The starting design was an antibody Fv directed against a bacterial DUF559 domain-containing protein. No experimental measurements entered this work, and all structures and binding effects were computational predictions. Residues are numbered sequentially along each chain.

Target sequence: MIEGELAYPDLSWPELRVGLEYNGEIHLLDRRTYGTEMNRIRTFQDHGWDLNILVLDDLEDPALRWKWIQWLAEKLNRRSQRAG

Starting design: VH: DVQLQESGPSLVKPSQTLSLTCSVTGDSITSGSWSWIRKFPGNRLEYMGYVSYSGGTLYNPSLKSRISITRDTSKNQYYLDLNSVTTEDTATYYCANLRRNYWGQGTLVTVSA VL: DIVLTQSPATLSVTPGNSVSLSCRASQSVAFNLHWYQQKSHESPRLLIKYADIRASGIPSRFSGSGSGTDFTLSINSVETEDFGMYFCQQSFFSLRTFGGGTKLEIK

Computed backbone of the complex, before any changes:
């Protein structure tokens, strides 16, 4: 178990295992940085988290903004029903 | 109306460096991320890497240290350098901005002795 | 790295019939999965973005569905202009990847 070393997503509901990663800049400067990010995301997914990556530009497209709202609502509602 | 245009040699000898230029008009390369993508004979696509609006880069590990993507913001151009090419690097090379759905027309580069 | 596995590799269809193309990701990409069409000697053409949003100018016979690891592109009533290659592409991870493609050909 590595719970004591687990860094939560930028915005999260840990009891429901739902999280959002906010990335205002969606690039990596080198291969090690990308590999570390990929391993972190995989670790969350292996522990049953629903994660997604939010980029600022996503909020400017109404269709994508609505899709984000629907995705988050669905994941929180479904996980609340299971947890509850 | 944004246009991306690839330019460079169509024939490169093995062991040489393949160098391509993408000229961008209608948008600034200091906005968004700018990619190189290639299509092999047999219709397989490979994402090669990008240079971002801040100048950072990310490269496909399959290309190891052979790839370099750079930019010149004063010319609004970005570049691909692929070192030590072999015949397996024969492909149509595209410059692209995937988030904004901008694609160049593609340029066929043949690696042959 | 994220592998996108497309099936079938080749799909033969009589114009007028409907088809579905599959893309499976080796790990979840949420809804960050896009579909492209590529005809000979052309640049890739974006059809569907973010799993199920049709790109501008794309006919309504094209639709997408799925999330996480399993995605489908559907073409209702295939037309002769639809023959060519189809690729899925994920943008969840910084290193983008493409699927191996499905060739849609006339039966």
């Amino acid at each position: 178990m590595i719970e004591g070393e687990l860094a939560y997503p930028d915005l999260s509901w840990p009891e429901l295992r739902v999280g959002l990663e906010y990335n205002g800049e969606i690039h990596l400067l080198d291969r090690r940085t990308y590999g570390t990010e990929m391993n972190r995301i995989r670790t969350f997914q292996d522990h049953g988290w629903d994660l997604n990556i939010l980029v600022l530009d996503d909020l400017e497209d109404p269709a994508l903004r609505w899709k984000w709202i629907q995705w988050l609502a669905e994941k929180l509602n479904r996980r609340s029903q299971r947890a509850g | 109306d944004v246009q991306l245009q690839e330019s460079g040699p169509s024939l490169v000898k093995p062991s040489q460096t393949l160098s391509l230029t993408c000229s961008v008009t209608g948008d600034s390369i200091t906005s968004g991320s700018w990619s190189w993508i290639r299509k092999f004979p047999g219709n397989r696509l490979e994402y090669m890497g990008y240079v971002s609006y801040s100048g950072g880069t990310l490269y496909n590990p399959s290309l190891k240290s052979r790839i370099s993507i750079t930019r010149d913001t004063s010319k609004n151009q970005y570049y691909l350098d692929l070192n030590s090419v072999t015949t397996e690097d024969t492909a149509t090379y595209y410059c692209a901005n995937l988030r904004r759905n901008y694609w160049g027309q593609g340029t066929l580069v043949t690696v042959s002795a | 790295d994220i592998v996108l596995t497309q099936s079938p590799a080749t799909l033969s269809v009589t114009p007028g019939n409907s088809v579905s193309l599959s893309c499976r990701a080796s790990q979840s990409v949420a809804f960050n999965l896009h579909w492209y069409q590529q005809k000979s000697h052309e640049s890739p053409r974006l059809l569907i973005k973010y799993a199920d949003i049709r790109a501008s100018g794309i006919p309504s016979r094209f639709s997408g569905s799925g999330s996480g690891t399993d995605f489908t592109l559907s073409i209702n009533s295939v037309e002769t202009e639809d023959f060519g290659m189809y690729f899925c592409q994920q943008s969840f991870f910084s290193l983008r990847t493409f699927g191996g493609g499905t060739k849609l050909e006339i039966k």

The light chain formed most of the interface. In CDR-L3, light F92 lay against target I41 and the strand L51–I53, with light F93 on the helical M38 and I41. In CDR-L1, light F31 rested on target L64, K67, W68 and W71, while light Q27 and S28 hydrogen-bonded to target Q45. The heavy chain touched the target mainly through Y53, L58 and R99.

## Trial 1: heavy 52, light 32

Substituting S to T at heavy position 52 and N to K at light position 32 was predicted to be helpful. Light N32 had hydrogen-bonded to target N52. The longer, positively charged lysine instead bonded to the backbone of target I53 and formed a salt bridge with D58, plausibly explaining the gain. Heavy R99 switched from target D58 to D57 and E25, while heavy 52 made no stable contact in either form. Both substitutions entered the baseline.

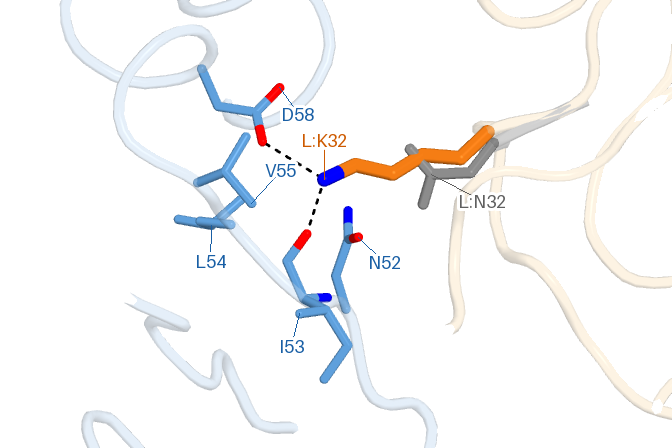
Light N to K at position 32, with the old side chain gray, the new one orange, and target N52, I53 and D58 among the blue residues. Throughout, dashed lines are the polar contacts of just the one model drawn; some don't hold up in repeat predictions, and the text doesn't count them.

## Trial 2: light 53 and 92

Changing I to H at light position 53 and F to Y at light position 92 was expected to reduce affinity sharply. Light I53, in CDR-L2, had touched target K67, and light F92 had occupied the largely hydrophobic patch around target I41. Both replacements added polarity, but the variant could not be placed reliably on the target, leaving the cause uncertain.

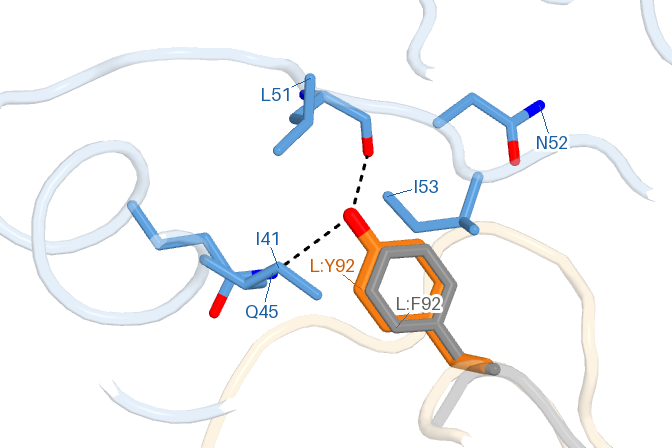
Light F to Y at position 92, with target I41, L51, N52 and I53.

## Trial 3: light 28 and 95

Two light substitutions, S to G at position 28 and L to M at position 95, were predicted to be harmless but no improvement. Glycine preserved the hydrogen bond to target Q45, which required only backbone, and methionine rested on target Y34 as leucine had. Heavy R99 lost its salt bridge to target E25. The baseline was unchanged.

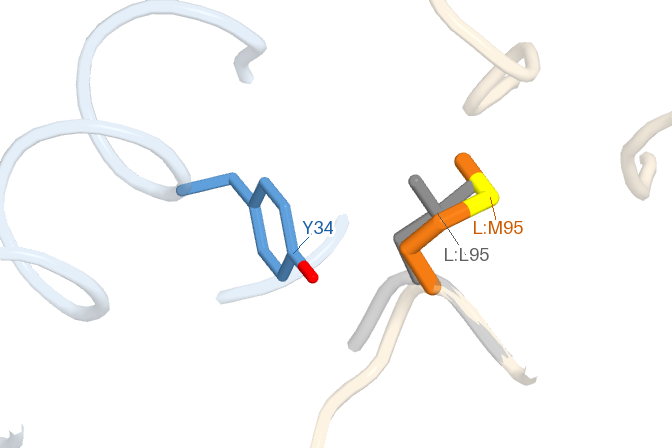
Light L to M at position 95, beside target Y34.

## Trial 4: light 31 and 95

Substituting F to Y at light position 31 and L to V at light position 95 was expected to enhance affinity. Tyrosine kept the ring's contacts with target N52, K67, W68 and W71 and added a hydrogen bond to N52, suiting a site with both aromatic and polar neighbours. The shorter valine stayed against target Y34 and gained a backbone hydrogen bond to it. Light A30 also settled against target W71. Either substitution could have contributed, and both were carried forward.

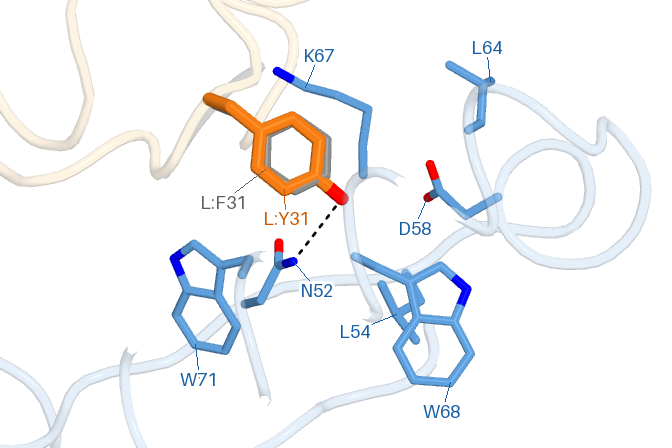
Light F to Y at position 31, with target N52, K67, W68 and W71.

## Trial 5: heavy 54, light 93

The combination of S to F at heavy position 54 and F to L at light position 93 was predicted to be harmful. Heavy F54 gave CDR-H2 new contacts with target E25 and I26. Light L93, however, only grazed target M38 and I41, where phenylalanine had packed, and that loss may have outweighed the gain.

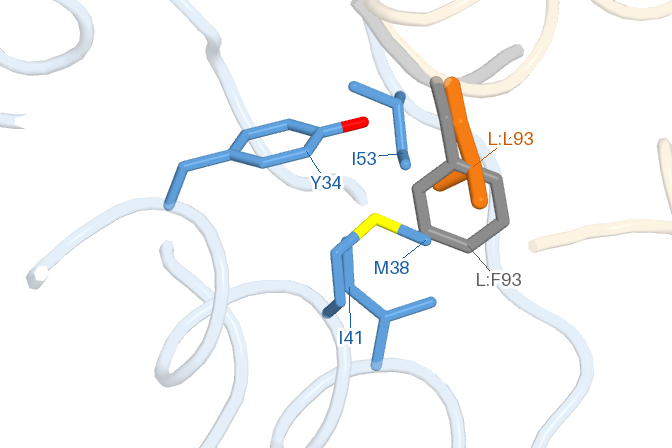
Light F to L at position 93, with target Y34, M38, I41 and I53.

## Trial 6: heavy 50, light 96

Changing Y to F at heavy position 50 and R to K at light position 96 was predicted to be helpful. Neither position contacted the target consistently before or after, and a backbone hydrogen bond from heavy K64 to target R31 disappeared. The contacts therefore did not explain the result. Both conservative substitutions joined the baseline.

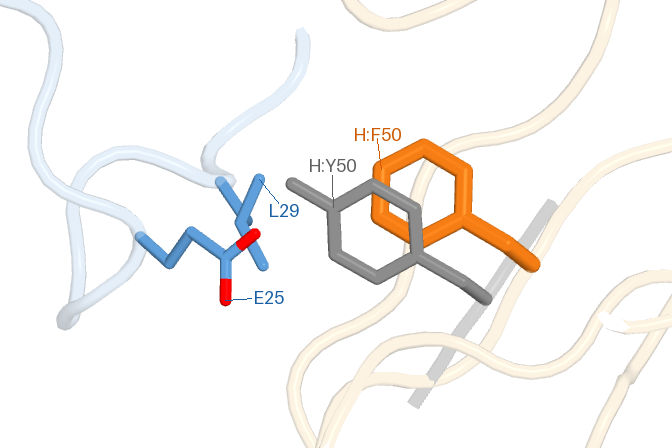
Heavy Y to F at position 50, with target E25 and L29.

## Trial 7: heavy 52, light 92

A large reduction in affinity was expected from T to D at heavy position 52 with F to M at light position 92. Methionine retained target N52 and I53 but lost I41 and L51, suggesting that a flexible chain covered this patch less well than a flat ring. The aspartate scarcely reached target I26, and light S94 lost its backbone hydrogen bond to target Y34.

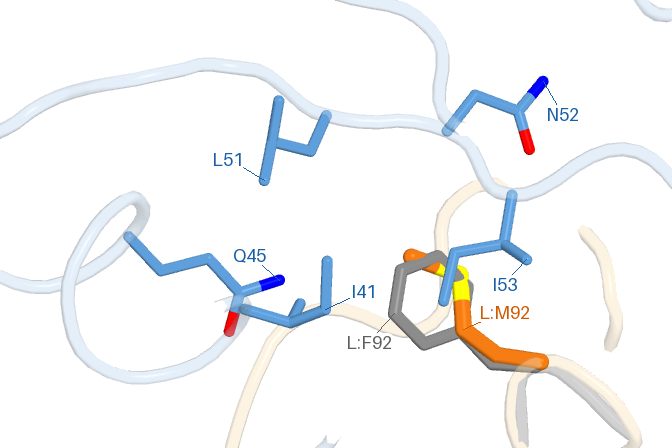
Light F to M at position 92, with target I41, L51, N52 and I53.

## Trial 8: heavy 54, light 93

Substituting S to T at heavy position 54 and F to G at light position 93 was predicted to be very harmful. Threonine gained contact with target I26, but glycine gave up the ring's packing on target M38, I41 and I53. Light S94 and V95 also lost their backbone hydrogen bonds to target Y34, perhaps because glycine loosened CDR-L3.

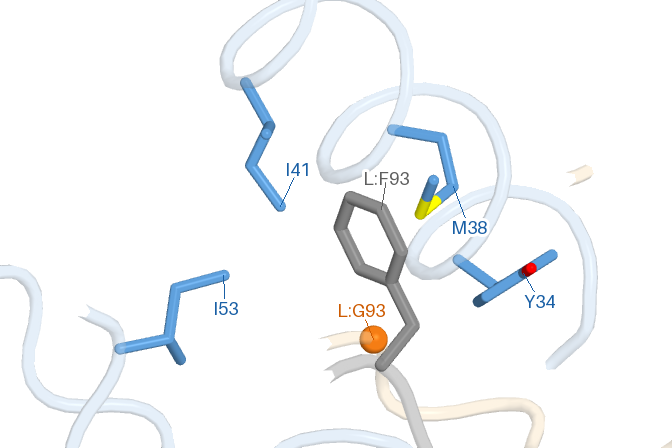
Light F to G at position 93, with target M38, I41 and I53.

## Trial 9: heavy 54, light 92

Together, S to Y at heavy position 54 and F to S at light position 92 were expected to reduce affinity greatly. The tyrosine lay on target I26 and L29 and bonded to the I26 backbone. The small, polar serine kept only a marginal contact with target I53 from the patch that phenylalanine had covered. The antibody shifted, losing hydrogen bonds to target Q45 and Y34, consistent with light F92 serving as an anchor.

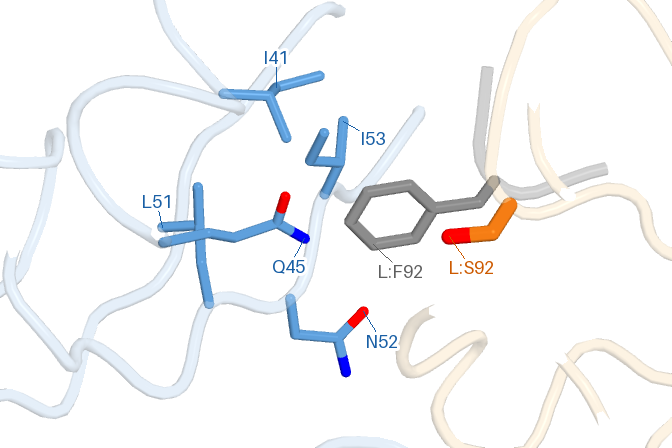
Light F to S at position 92, with target I41, L51, N52 and I53.

## Trial 10: heavy 33 and 52

The heavy substitutions S to Y at position 33 and T to N at position 52 were predicted to be harmless, leaving affinity about the same. Even the large tyrosine in CDR-H1 found no lasting contact, and the asparagine merely brushed target L29. Neither was retained.

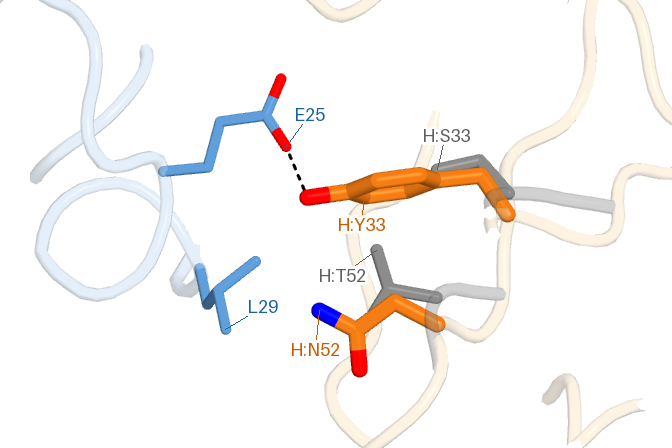
Heavy S to Y at position 33 and T to N at position 52, with target E25 and L29.

## Trial 11: heavy 58, light 52

Changing L to Y at heavy position 58 and D to N at light position 52 was expected to reduce affinity. Heavy 58 moved from target Y34 to L29, and light S94 and V95 lost their backbone bonds to Y34, although S94 gained a hydrogen bond to target E37. At light 52, a salt bridge with target K67 became a neutral hydrogen bond. Losses at either site could have been responsible.

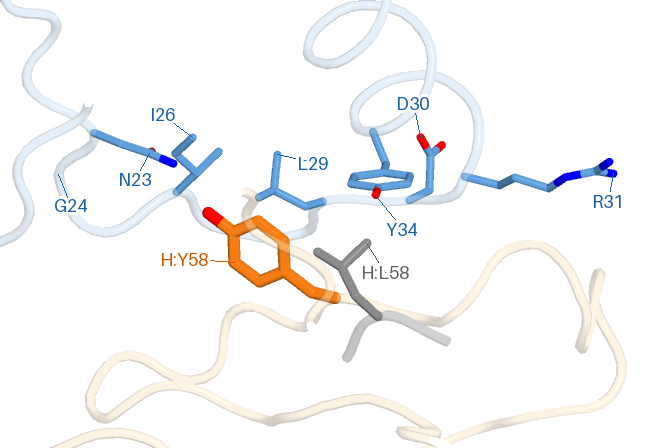
Heavy L to Y at position 58, with target L29, R31 and Y34.

## Trial 12: heavy 50, light 30

Substituting F to R at heavy position 50 and A to S at light position 30 was predicted to be strongly harmful. Serine exchanged alanine's nonpolar contact with target W71 for a hydrogen bond, while arginine only skimmed target E25. Light F93 lost target I53, and light S94 its bond to target Y34. The new charge may have disturbed the antibody's own packing, although the contacts did not establish this.

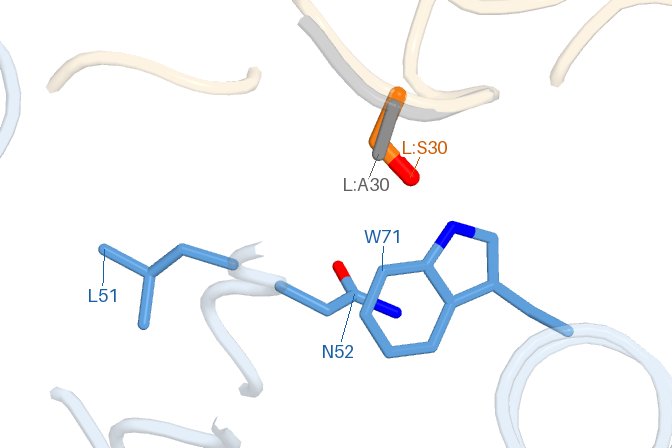
Light A to S at position 30, with target L51, N52 and W71.

## Trial 13: light 32 and 94

Affinity was expected to fall steeply with K to P at light position 32 and S to D at light position 94. Proline could supply neither the salt bridge to target D58 nor the hydrogen bond to the target I53 backbone. Aspartate remained against target Y34 but without the backbone bond. Light A30, F92 and F93 also lost packing, suggesting disruption across both loops.

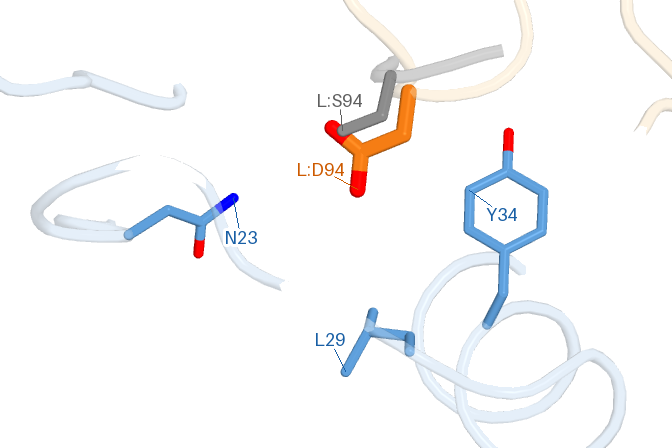
Light S to D at position 94, with target N23, L29 and Y34.

## Trial 14: heavy 56, light 93

Pairing G to A at heavy position 56 with F to L at light position 93 was predicted to be harmful. Alanine added contact with target L29, but leucine held only target I41, losing M38 and I53. Light S94 traded its bond to target Y34 for one to E37. The decline echoed trial 5 with a different partner, pointing to the leucine as the likely cause.

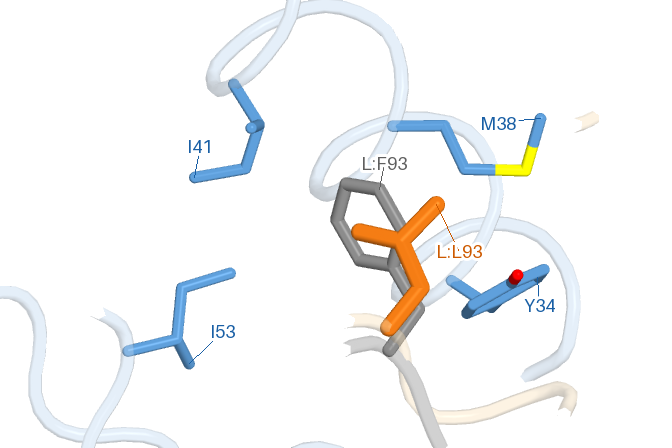
Light F to L at position 93, with target M38, I41 and I53.

## Trial 15: heavy 52, light 31

Reverting T to S at heavy position 52 and Y to F at light position 31 was expected to reduce affinity. Serine gained a hydrogen bond to target E25. Phenylalanine kept target K67, W68 and W71 but lost both the packing and the hydrogen bond with N52. Together with trial 4, this suggested that the tyrosine hydroxyl was useful, though neither trial isolated it.

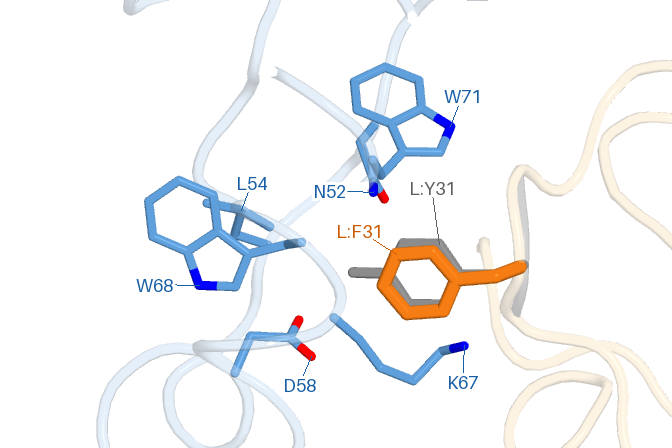
Light Y to F at position 31, with target N52, K67, W68 and W71.

## The resulting design

The baseline established in trial 6 was the best design overall. It carried heavy F50 and T52 and light Y31, K32, V95 and K96. Its predicted binding was far better than that of the starting design, with moderate confidence in the modelled interface.

Final design: VH: DVQLQESGPSLVKPSQTLSLTCSVTGDSITSGSWSWIRKFPGNRLEYMGFVTYSGGTLYNPSLKSRISITRDTSKNQYYLDLNSVTTEDTATYYCANLRRNYWGQGTLVTVSA VL: DIVLTQSPATLSVTPGNSVSLSCRASQSVAYKLHWYQQKSHESPRLLIKYADIRASGIPSRFSGSGSGTDFTLSINSVETEDFGMYFCQQSFFSVKTFGGGTKLEIK

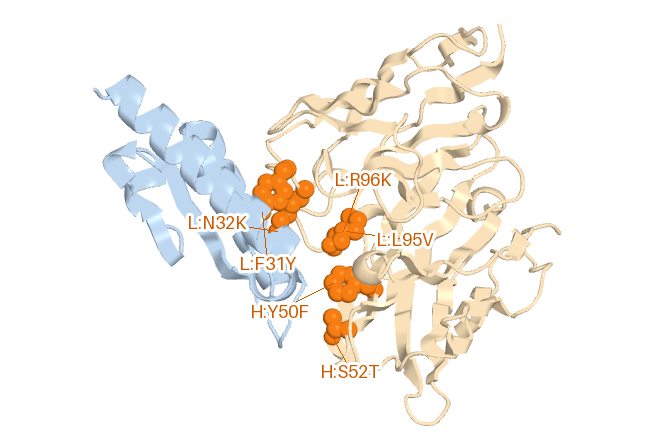
The final complex, with the target pale blue, the binder pale orange and side chains differing from the start shown as orange spheres.

The predictions favored an interface carried by CDR-L1 and CDR-L3. Phenylalanines at light 92 and 93 covered the target surface formed by M38, I41 and L51–I53, and every variant replacing either fared worse, though always alongside another substitution. Tyrosine at light 31 suited the site between target N52 and W71. Complementary charges were favored nearby, with light K32 facing target D58 and light D52 facing target K67. Light S94 and V95 supplied backbone hydrogen bonds to target Y34, which also packed against heavy L58.

The predictions argued against smaller or more polar residues at light 92 and 93, proline at light 32, and changes that loosened the hold on target Y34. Arginine at heavy 50 with serine at light 30 was also disfavored. Added CDR-H2 contacts with the target loop around I26 and L29 never compensated for lost light-chain packing.